# Sequence changes in a minibinder against a WXG100 family type VII secretion target from Lentzea

The target was a WXG100 family type VII secretion target from Lentzea.

Target sequence: MLNERAQQRYGAFVGAMDFVEELLVPLEKLINSMSEKPGKAGSWRVATPDQLKGYLRTARNDLSTLRDQAKRHEINLKAKEWGA

Starting binder, the first baseline: SLKKEEKKLRKALRKLMKIIQAIAYPVLVNPFGVGEDYPYVSVENYDDEDDDDFLDFVDDLMEIAKKNPNTSDDAKELLKLAKRLVKLIKMFSN

This is the structural model for those sequences.
Amino acid sequence: MLNERAQQRYGAFVGAMDFVEELLVPLEKLINSMSEKPGKAGSWRVATPDQLKGYLRTARNDLSTLRDQAKRHEINLKAKEWGA
Amino acid sequence: SLKKEEKKLRKALRKLMKIIQAIAYPVLVNPFGVGEDYPYVSVENYDDEDDDDFLDFVDDLMEIAKKNPNTSDDAKELLKLAKRLVKLIKMFSN
Repeated sequence: MLNERAQQRYGAFVGAMDFVEELLVPLEKLINSMSEKPGKAGSWRVATPDQLKGYLRTARNDLSTLRDQAKRHEINLKAKEWGA
Repeated sequence: SLKKEEKKLRKALRKLMKIIQAIAYPVLVNPFGVGEDYPYVSVENYDDEDDDDFLDFVDDLMEIAKKNPNTSDDAKELLKLAKRLVKLIKMFSN
């Protein structure tokens, strides 16, 4: 007894998580590229490169936790025959 | 349901929005670091930010880049990442 709507929603959610994770590496590379340019040191008035990488790390940690929670949700759905 | 998980994903998206906003000023608005201060962006104080405000912000960035024929490679990459994030935000719009 599989709930096709629940399975489709879970799959779409996992796909969205993957898409968000794909932005983390290019964004960090951009921060690093800008921080290595000596002529732009004064441009970091809003937040330093280290602060920005810190914010990025918190987002990465949030996504890691979220992926674990989604996997636990999938296990519970399979135990209930995808009835939720 | 996935409601709780979807809310957390939106929170992560908004952190990325704030990071992009913080980078945009030194890349496009004040690339030489002279003059105006860019407001501090804090992901810990992330409130009722409207997704439409970020979409408007990205539109403004693209307009600034169009007016500047010497747009740097970093600025082009930032705009690319901002456009990808806009696509994600639209996936979660009601």

Every structure and every binding outcome described here was computed by a structure prediction model; none was measured in an assay.

## Leu85Met with Leu88Glu

The first variant changed two neighbouring leucines on the binder's third helix, Leu85Met and Leu88Glu. The predicted outcome for engagement of the target was no change, and the baseline was kept. In the baseline, Leu85 rested on target Leu23, and Leu88 on target Phe19 and Val20. Met85 kept Leu23 and reached Phe19 and Val20 as well, while Glu88 kept only Phe19. The longer methionine may have covered some of what the charged glutamate gave up, although the whole pose also differed, which makes a residue-by-residue comparison uncertain.

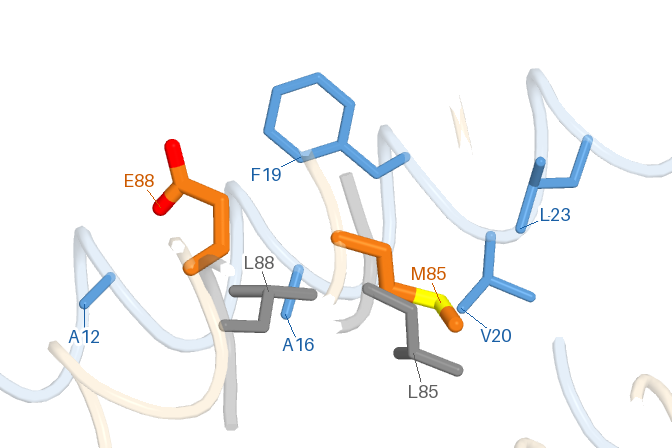
Close-up of Leu85Met and Leu88Glu with target residues Ala12, Ala16, Phe19, Val20 and Leu23; the old side chains are gray, the new ones orange and the target's residues blue, with the old binder laid onto the new pose. The close-ups each come from a single predicted structure, whose polar contacts are dashed; the description keeps to bonds found in a majority of the models.

## Leu2Tyr

The next variant carried one change, Leu2Tyr, near the start of the binder's first helix. Against the target, it was predicted to make for a worse binder, and the baseline stayed as it was. Leu2 had sat among target Arg9, Tyr10, Phe13 and His73. With Tyr2 the model gave no reliable placement, so no new contacts can be read. The larger, more polar-tipped ring was perhaps a poor fit in a space that leucine had filled.

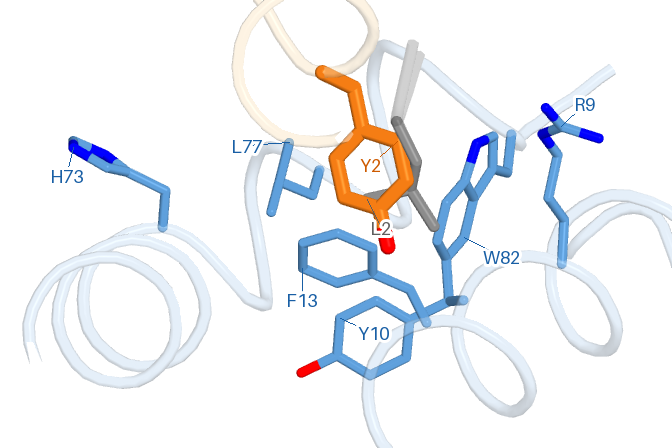
Close-up of Leu2Tyr with target residues Arg9, Tyr10, Phe13, His73, Leu77 and Trp82.

## Arg84Lys with Leu88Val

This variant combined Arg84Lys and Leu88Val, both on the third helix. When they were applied, binding to the target was expected to persist unchanged, and the baseline was not replaced. Lys84 stayed against target Leu23, as Arg84 had. Val88 still met target Phe19 but lost Val20. Both changes were conservative, one keeping the positive charge and the other the greasy character, which probably explains the small effect.

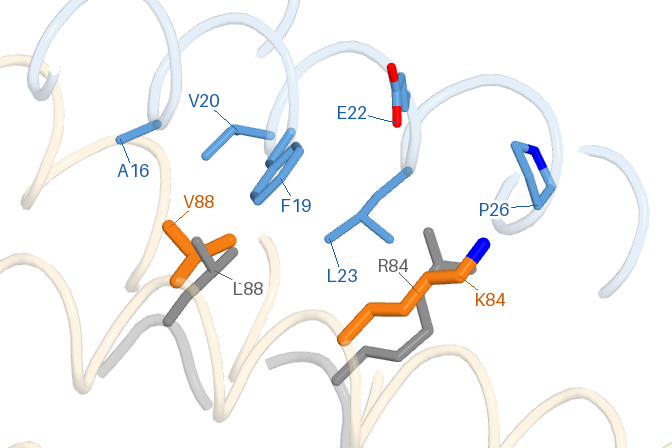
Close-up of Arg84Lys and Leu88Val with target residues Ala16, Phe19, Val20, Glu22, Leu23 and Pro26.

## Pro26Tyr

Pro26Tyr changed a residue towards the end of the binder's first helix. In this model, it appeared to leave the binder no better or worse at binding the target, so the baseline was retained. Pro26 had touched target Met34 and Ser43; Tyr26 kept Met34 and lost Ser43. Elsewhere, binder Leu16 no longer met target Leu23. The added aromatic bulk brought no new contact, which fits the flat result.

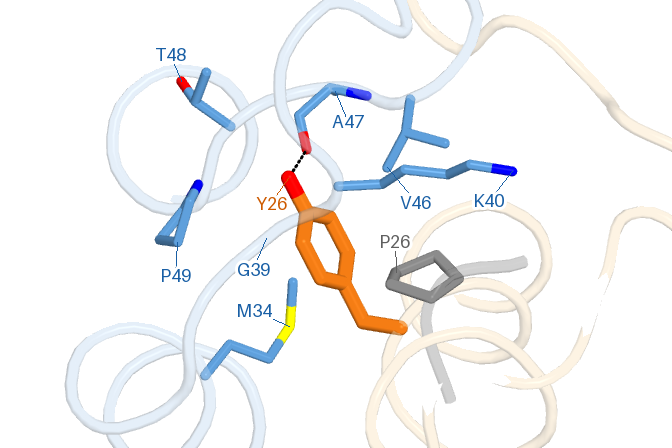
Close-up of Pro26Tyr with target residues Met34, Gly39, Lys40, Val46, Ala47, Thr48 and Pro49.

## Ile23Met with Val27Phe

Here two first-helix residues were changed together, Ile23Met and Val27Phe. The predicted outcome for engagement of the target was a large loss, and the baseline stood. Both original side chains had lain against target Met34. Neither replacement was placed with any confidence. Two larger side chains introduced one helical turn apart may have overfilled this region, but the pair does not show which of them did the damage.

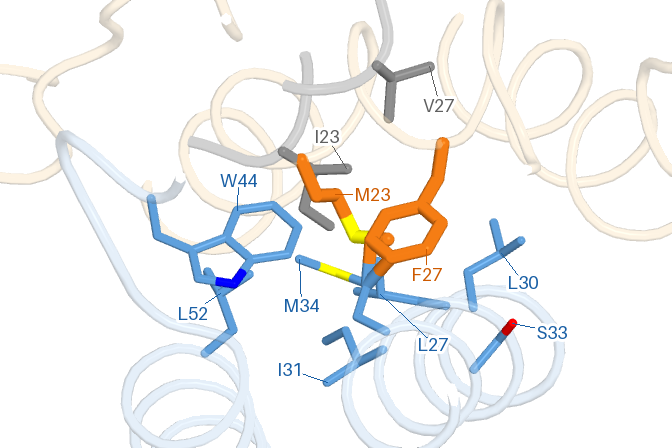
Close-up of Ile23Met and Val27Phe with target residues Leu27, Leu30, Ile31, Ser33, Met34, Trp44 and Leu52.

## Ala22Gly with Leu81Phe

This variant joined Ala22Gly on the first helix to Leu81Phe on the third. Against the target, the pair was predicted to make for a worse binder, and it was not carried forward. Ala22 had touched target Val46, and Leu81 had covered target Pro26 and Leu27. No dependable pose emerged for either new residue. Glycine tends to loosen helices and phenylalanine is bulkier than leucine, so either could have contributed; the two were not separated.

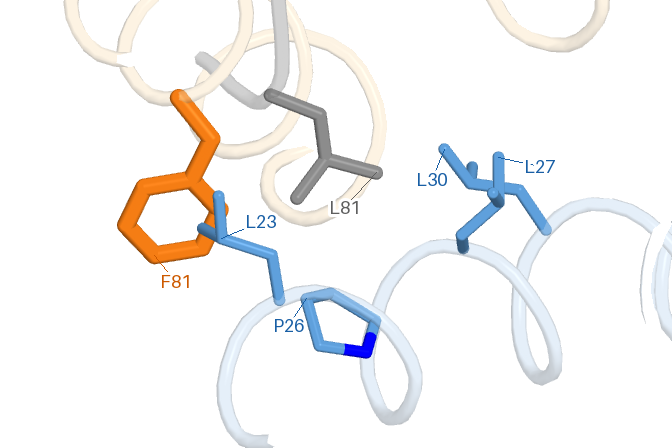
Close-up of Leu81Phe with target residues Leu23, Pro26, Leu27 and Leu30.

## Lys3Glu with Ala12Leu

Two first-helix changes followed, Lys3Glu and Ala12Leu. When they were applied, binding to the target was predicted to strengthen, and the variant became the new baseline. Lys3 had no steady target contact, and Glu3 made only a marginal one with target Arg9. Ala12 had met target Leu63 alone, whereas Leu12 also reached Val20 and Ala59. Against that, Leu9 lost Ala16, Leu16 lost Leu24 and Glu77 lost Leu30. The larger greasy side chain at position 12 is a plausible source of the gain, though the pair leaves the credit undivided.

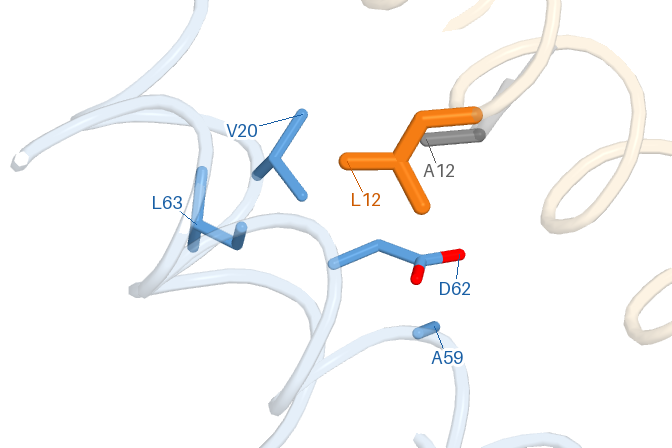
Close-up of Ala12Leu with target residues Val20, Ala59, Asp62 and Leu63.

## Glu77Met

Glu77Met replaced a charged residue on the third helix. In this model, it appeared to leave the binder no better or worse at binding the target, and the baseline was kept. Glu77 had only grazed target Pro26; Met77 grazed Pro26 and Leu30. Binder Glu5 also gained target Gln69, and Tyr38 gained Val46. The contact at position 77 was probably too slight for a greasier side chain to matter much.

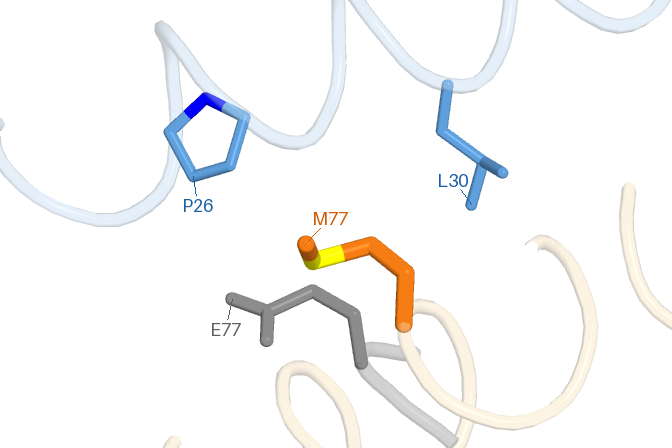
Close-up of Glu77Met with target residues Pro26 and Leu30.

## Pro39Leu with Leu78Lys

This variant paired Pro39Leu, in a binder loop, with Leu78Lys on the third helix. The predicted outcome for engagement of the target was a large loss, and the baseline did not change. Pro39 had no steady target contact, while Leu78 had rested on target Leu30. Neither new residue could be placed reliably. Putting a positive charge beside a greasy leucine is a likely problem, but the loop change may also have contributed.

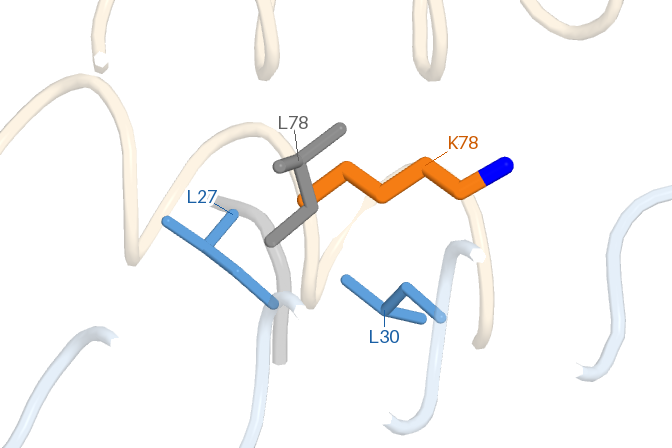
Close-up of Leu78Lys with target residues Leu27 and Leu30.

## Glu5Gly with Glu77Ala

Two glutamates were shortened here, Glu5Gly on the first helix and Glu77Ala on the third. Against the target, the pair was predicted to make for an unchanged binder, so the baseline remained. Glu5 had lain on target Phe13 and Leu66 and hydrogen-bonded to His73; Gly5 only skimmed the first two. Ala77 traded a marginal contact with Pro26 for one with Leu30. Lys8 lost its hydrogen bond to Gln69 and Arg84 lost Phe19, but Leu9 gained Ala16, Ile19 gained Leu52 and Tyr25 gained a hydrogen bond to Arg45. These gains may have offset the losses.

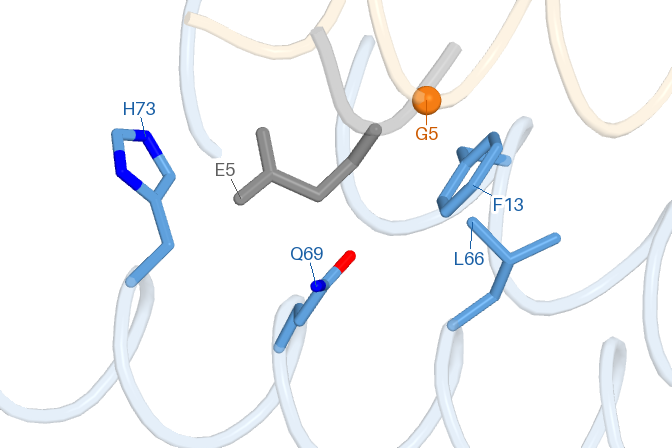
Close-up of Glu5Gly with target residues Phe13, Leu66, Gln69 and His73.

## Leu2Asp

Leu2Asp returned to the start of the first helix. When it was applied, binding to the target was expected to weaken, and the baseline was kept. Leu2 had covered target Arg9, Tyr10 and Phe13. Asp2 instead met His73 and formed a salt bridge with Lys80, while the pose shifted. Glu5 lost Phe13 and Leu66, and Glu6 exchanged Phe13 for His73; Leu9 gained Gln69 and Ala70. The new charge pair probably did not repay the lost greasy contact.

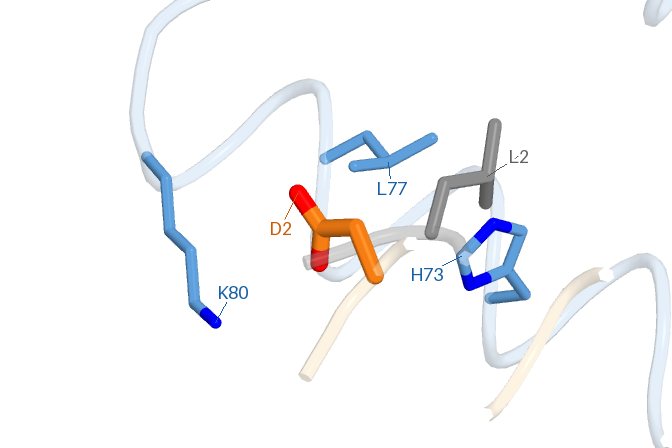
Close-up of Leu2Asp with target residues His73, Leu77 and Lys80, the old binder laid onto the new pose.

## Ile23Val

Ile23Val trimmed one first-helix side chain. In this model, it appeared to leave the binder better at binding the target, and it became the new baseline. Ile23 had touched target Ile31 and Met34; Val23 kept Ile31, gave up Met34 and gained Leu27, Leu30 and Leu52. Leu12 also gained Asp62, Ile20 gained Leu23 and Asp74 gained Lys29, while Glu5 lost Leu66, Lys8 lost its hydrogen bond to Gln69 and Ile19 lost Leu56. The smaller side chain may simply have fitted better among these greasy residues.

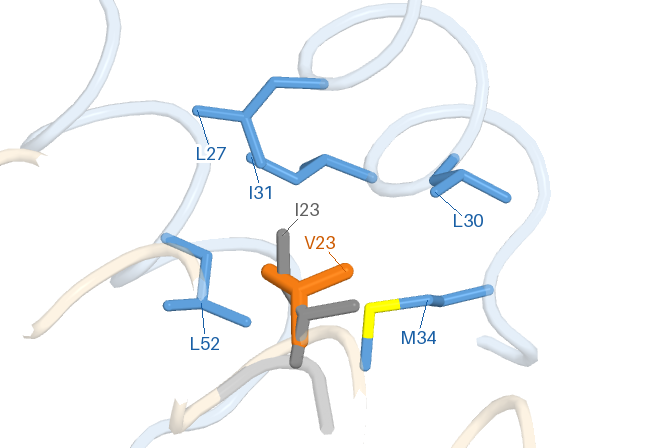
Close-up of Ile23Val with target residues Leu27, Leu30, Ile31, Met34 and Leu52.

## Leu81Lys with Phe92Trp

This variant changed two third-helix residues, Leu81Lys and Phe92Trp. The predicted outcome for engagement of the target was no change, and the baseline was retained. Lys81 kept all of Leu81's contacts, with target Phe19, Glu22, Leu23 and Pro26, and added a salt bridge to Glu22. Trp92 kept Phe13 and Ala16 and added Ala12. However, Arg84 lost its own salt bridge with Glu22, so one charge pair may largely have replaced another.

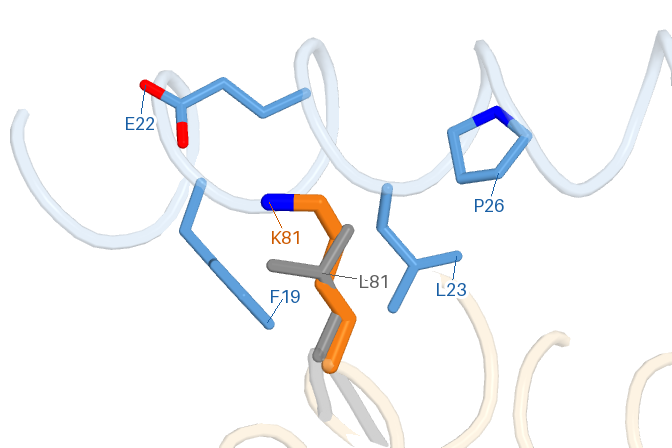
Close-up of Leu81Lys with target residues Phe19, Glu22, Leu23 and Pro26.

## Ser1Val with Val34Met

Two loop residues were changed next, Ser1Val and Val34Met. Against the target, they were predicted to make for a worse binder, and the baseline was left in place. Ser1 had made faint contact with target Arg9 and His73; Val1 settled on His73. Val34 had no steady contact, whereas Met34 of the binder met target Lys40. Leu78 gained Leu23 and Leu81 lost Pro26. These contacts do not explain the loss.

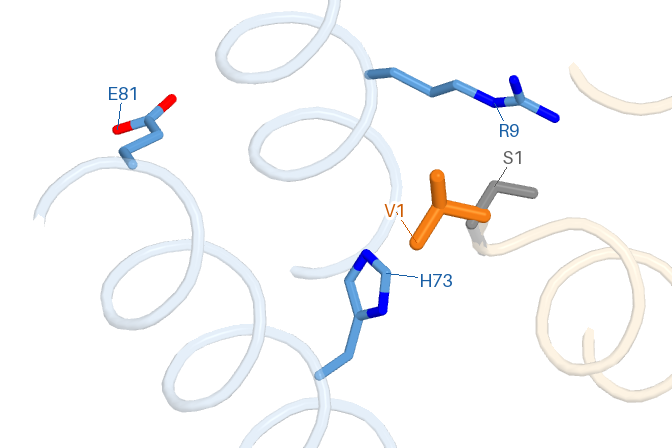
Close-up of Ser1Val with target residues Arg9, His73 and Glu81.

## Ile20Thr with Pro26Asn

Both changes here, Ile20Thr and Pro26Asn, lay on the first helix. When they were applied, binding to the target was predicted to strengthen, and the variant became the new baseline. Ile20 had rested on target Leu23; Thr20 only brushed Leu23 and Leu27. Asn26 made a firmer contact with Met34 than Pro26 had. Val27 gained Leu30 and Leu85 gained Leu23, while Val23 lost Leu52, Ala75 lost Leu30 and Glu77 lost Pro26. Small polar side chains may suit these lightly engaged positions, but the two effects cannot be separated.

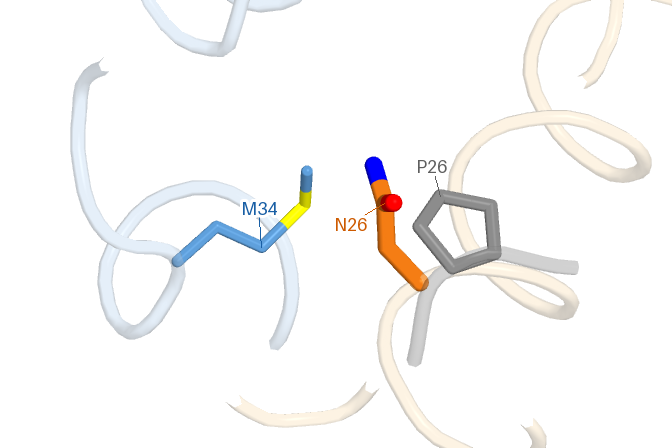
Close-up of Pro26Asn with target residue Met34.

## Glu5Leu with Glu77Leu

This variant replaced two glutamates with leucine, Glu5Leu and Glu77Leu. In this model, it appeared to leave the binder worse at binding the target, and the baseline was not replaced. Leu5 kept target Phe13 and Gln69 and added His73. Leu77 had no steady contact, though it removed a negative charge that had sat close to target Glu22. Lys8 gained a hydrogen bond to Gln69, but Ser1 lost its backbone hydrogen bond to His73, Leu12 lost Asp62 and Leu78 lost Pro26. Those losses around the two sites may have outweighed the local gains.

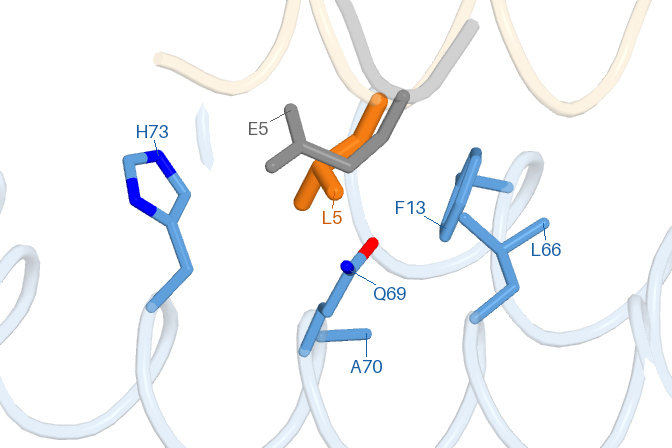
Close-up of Glu5Leu with target residues Phe13, Leu66, Gln69, Ala70 and His73.

## The final design

The best design overall was the baseline set by Ile20Thr with Pro26Asn, which also carried Lys3Glu, Ala12Leu and Ile23Val. It was predicted to bind far better than the starting binder.

Final binder: SLEKEEKKLRKLLRKLMKITQAVAYNVLVNPFGVGEDYPYVSVENYDDEDDDDFLDFVDDLMEIAKKNPNTSDDAKELLKLAKRLVKLIKMFSN

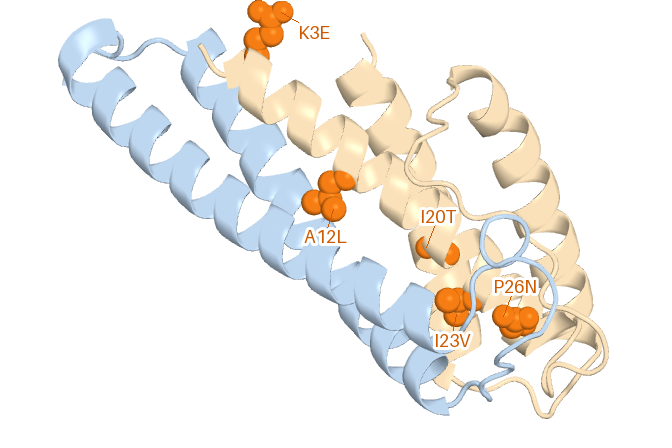
The whole final complex, with the target pale blue, the binder pale orange and the side chains that differ from the start shown as orange spheres.

## What this target wants from a binder

The predictions favor two binder helices that present greasy side chains to a largely greasy target surface. On the first helix, Leu2, Leu9, Leu12, Leu16, Ile19, Val23 and Val27 carry much of the interface; on the third, Leu78, Leu81, Leu85, Leu88 and Phe92 do so.

Size matters as much as greasiness. Position 2 favored leucine over both tyrosine and aspartate. Position 23 favored valine over isoleucine, and methionine there fared badly alongside Phe27. Leucine at position 12 looks favorable, although it arrived with Glu3. Lysine at position 78 is best avoided, with the caveat that it was tried only beside Leu39.

Some positions are more forgiving. Position 88 accepted glutamate or valine in paired variants without a predicted penalty, and position 81 accepted lysine alongside Trp92, while phenylalanine there accompanied a loss shared with Gly22. At position 77, methionine alone changed nothing, so there is little case for adding grease.

Charge helps where it finds a partner: binder Glu6 pairs with target Arg9, and binder Lys15 with target Asp62. A new salt bridge did not rescue Leu2Asp, however, so charge should supplement the greasy contacts and not replace them. Near the less engaged positions 20 and 26, threonine and asparagine are reasonable choices, supported only as a pair.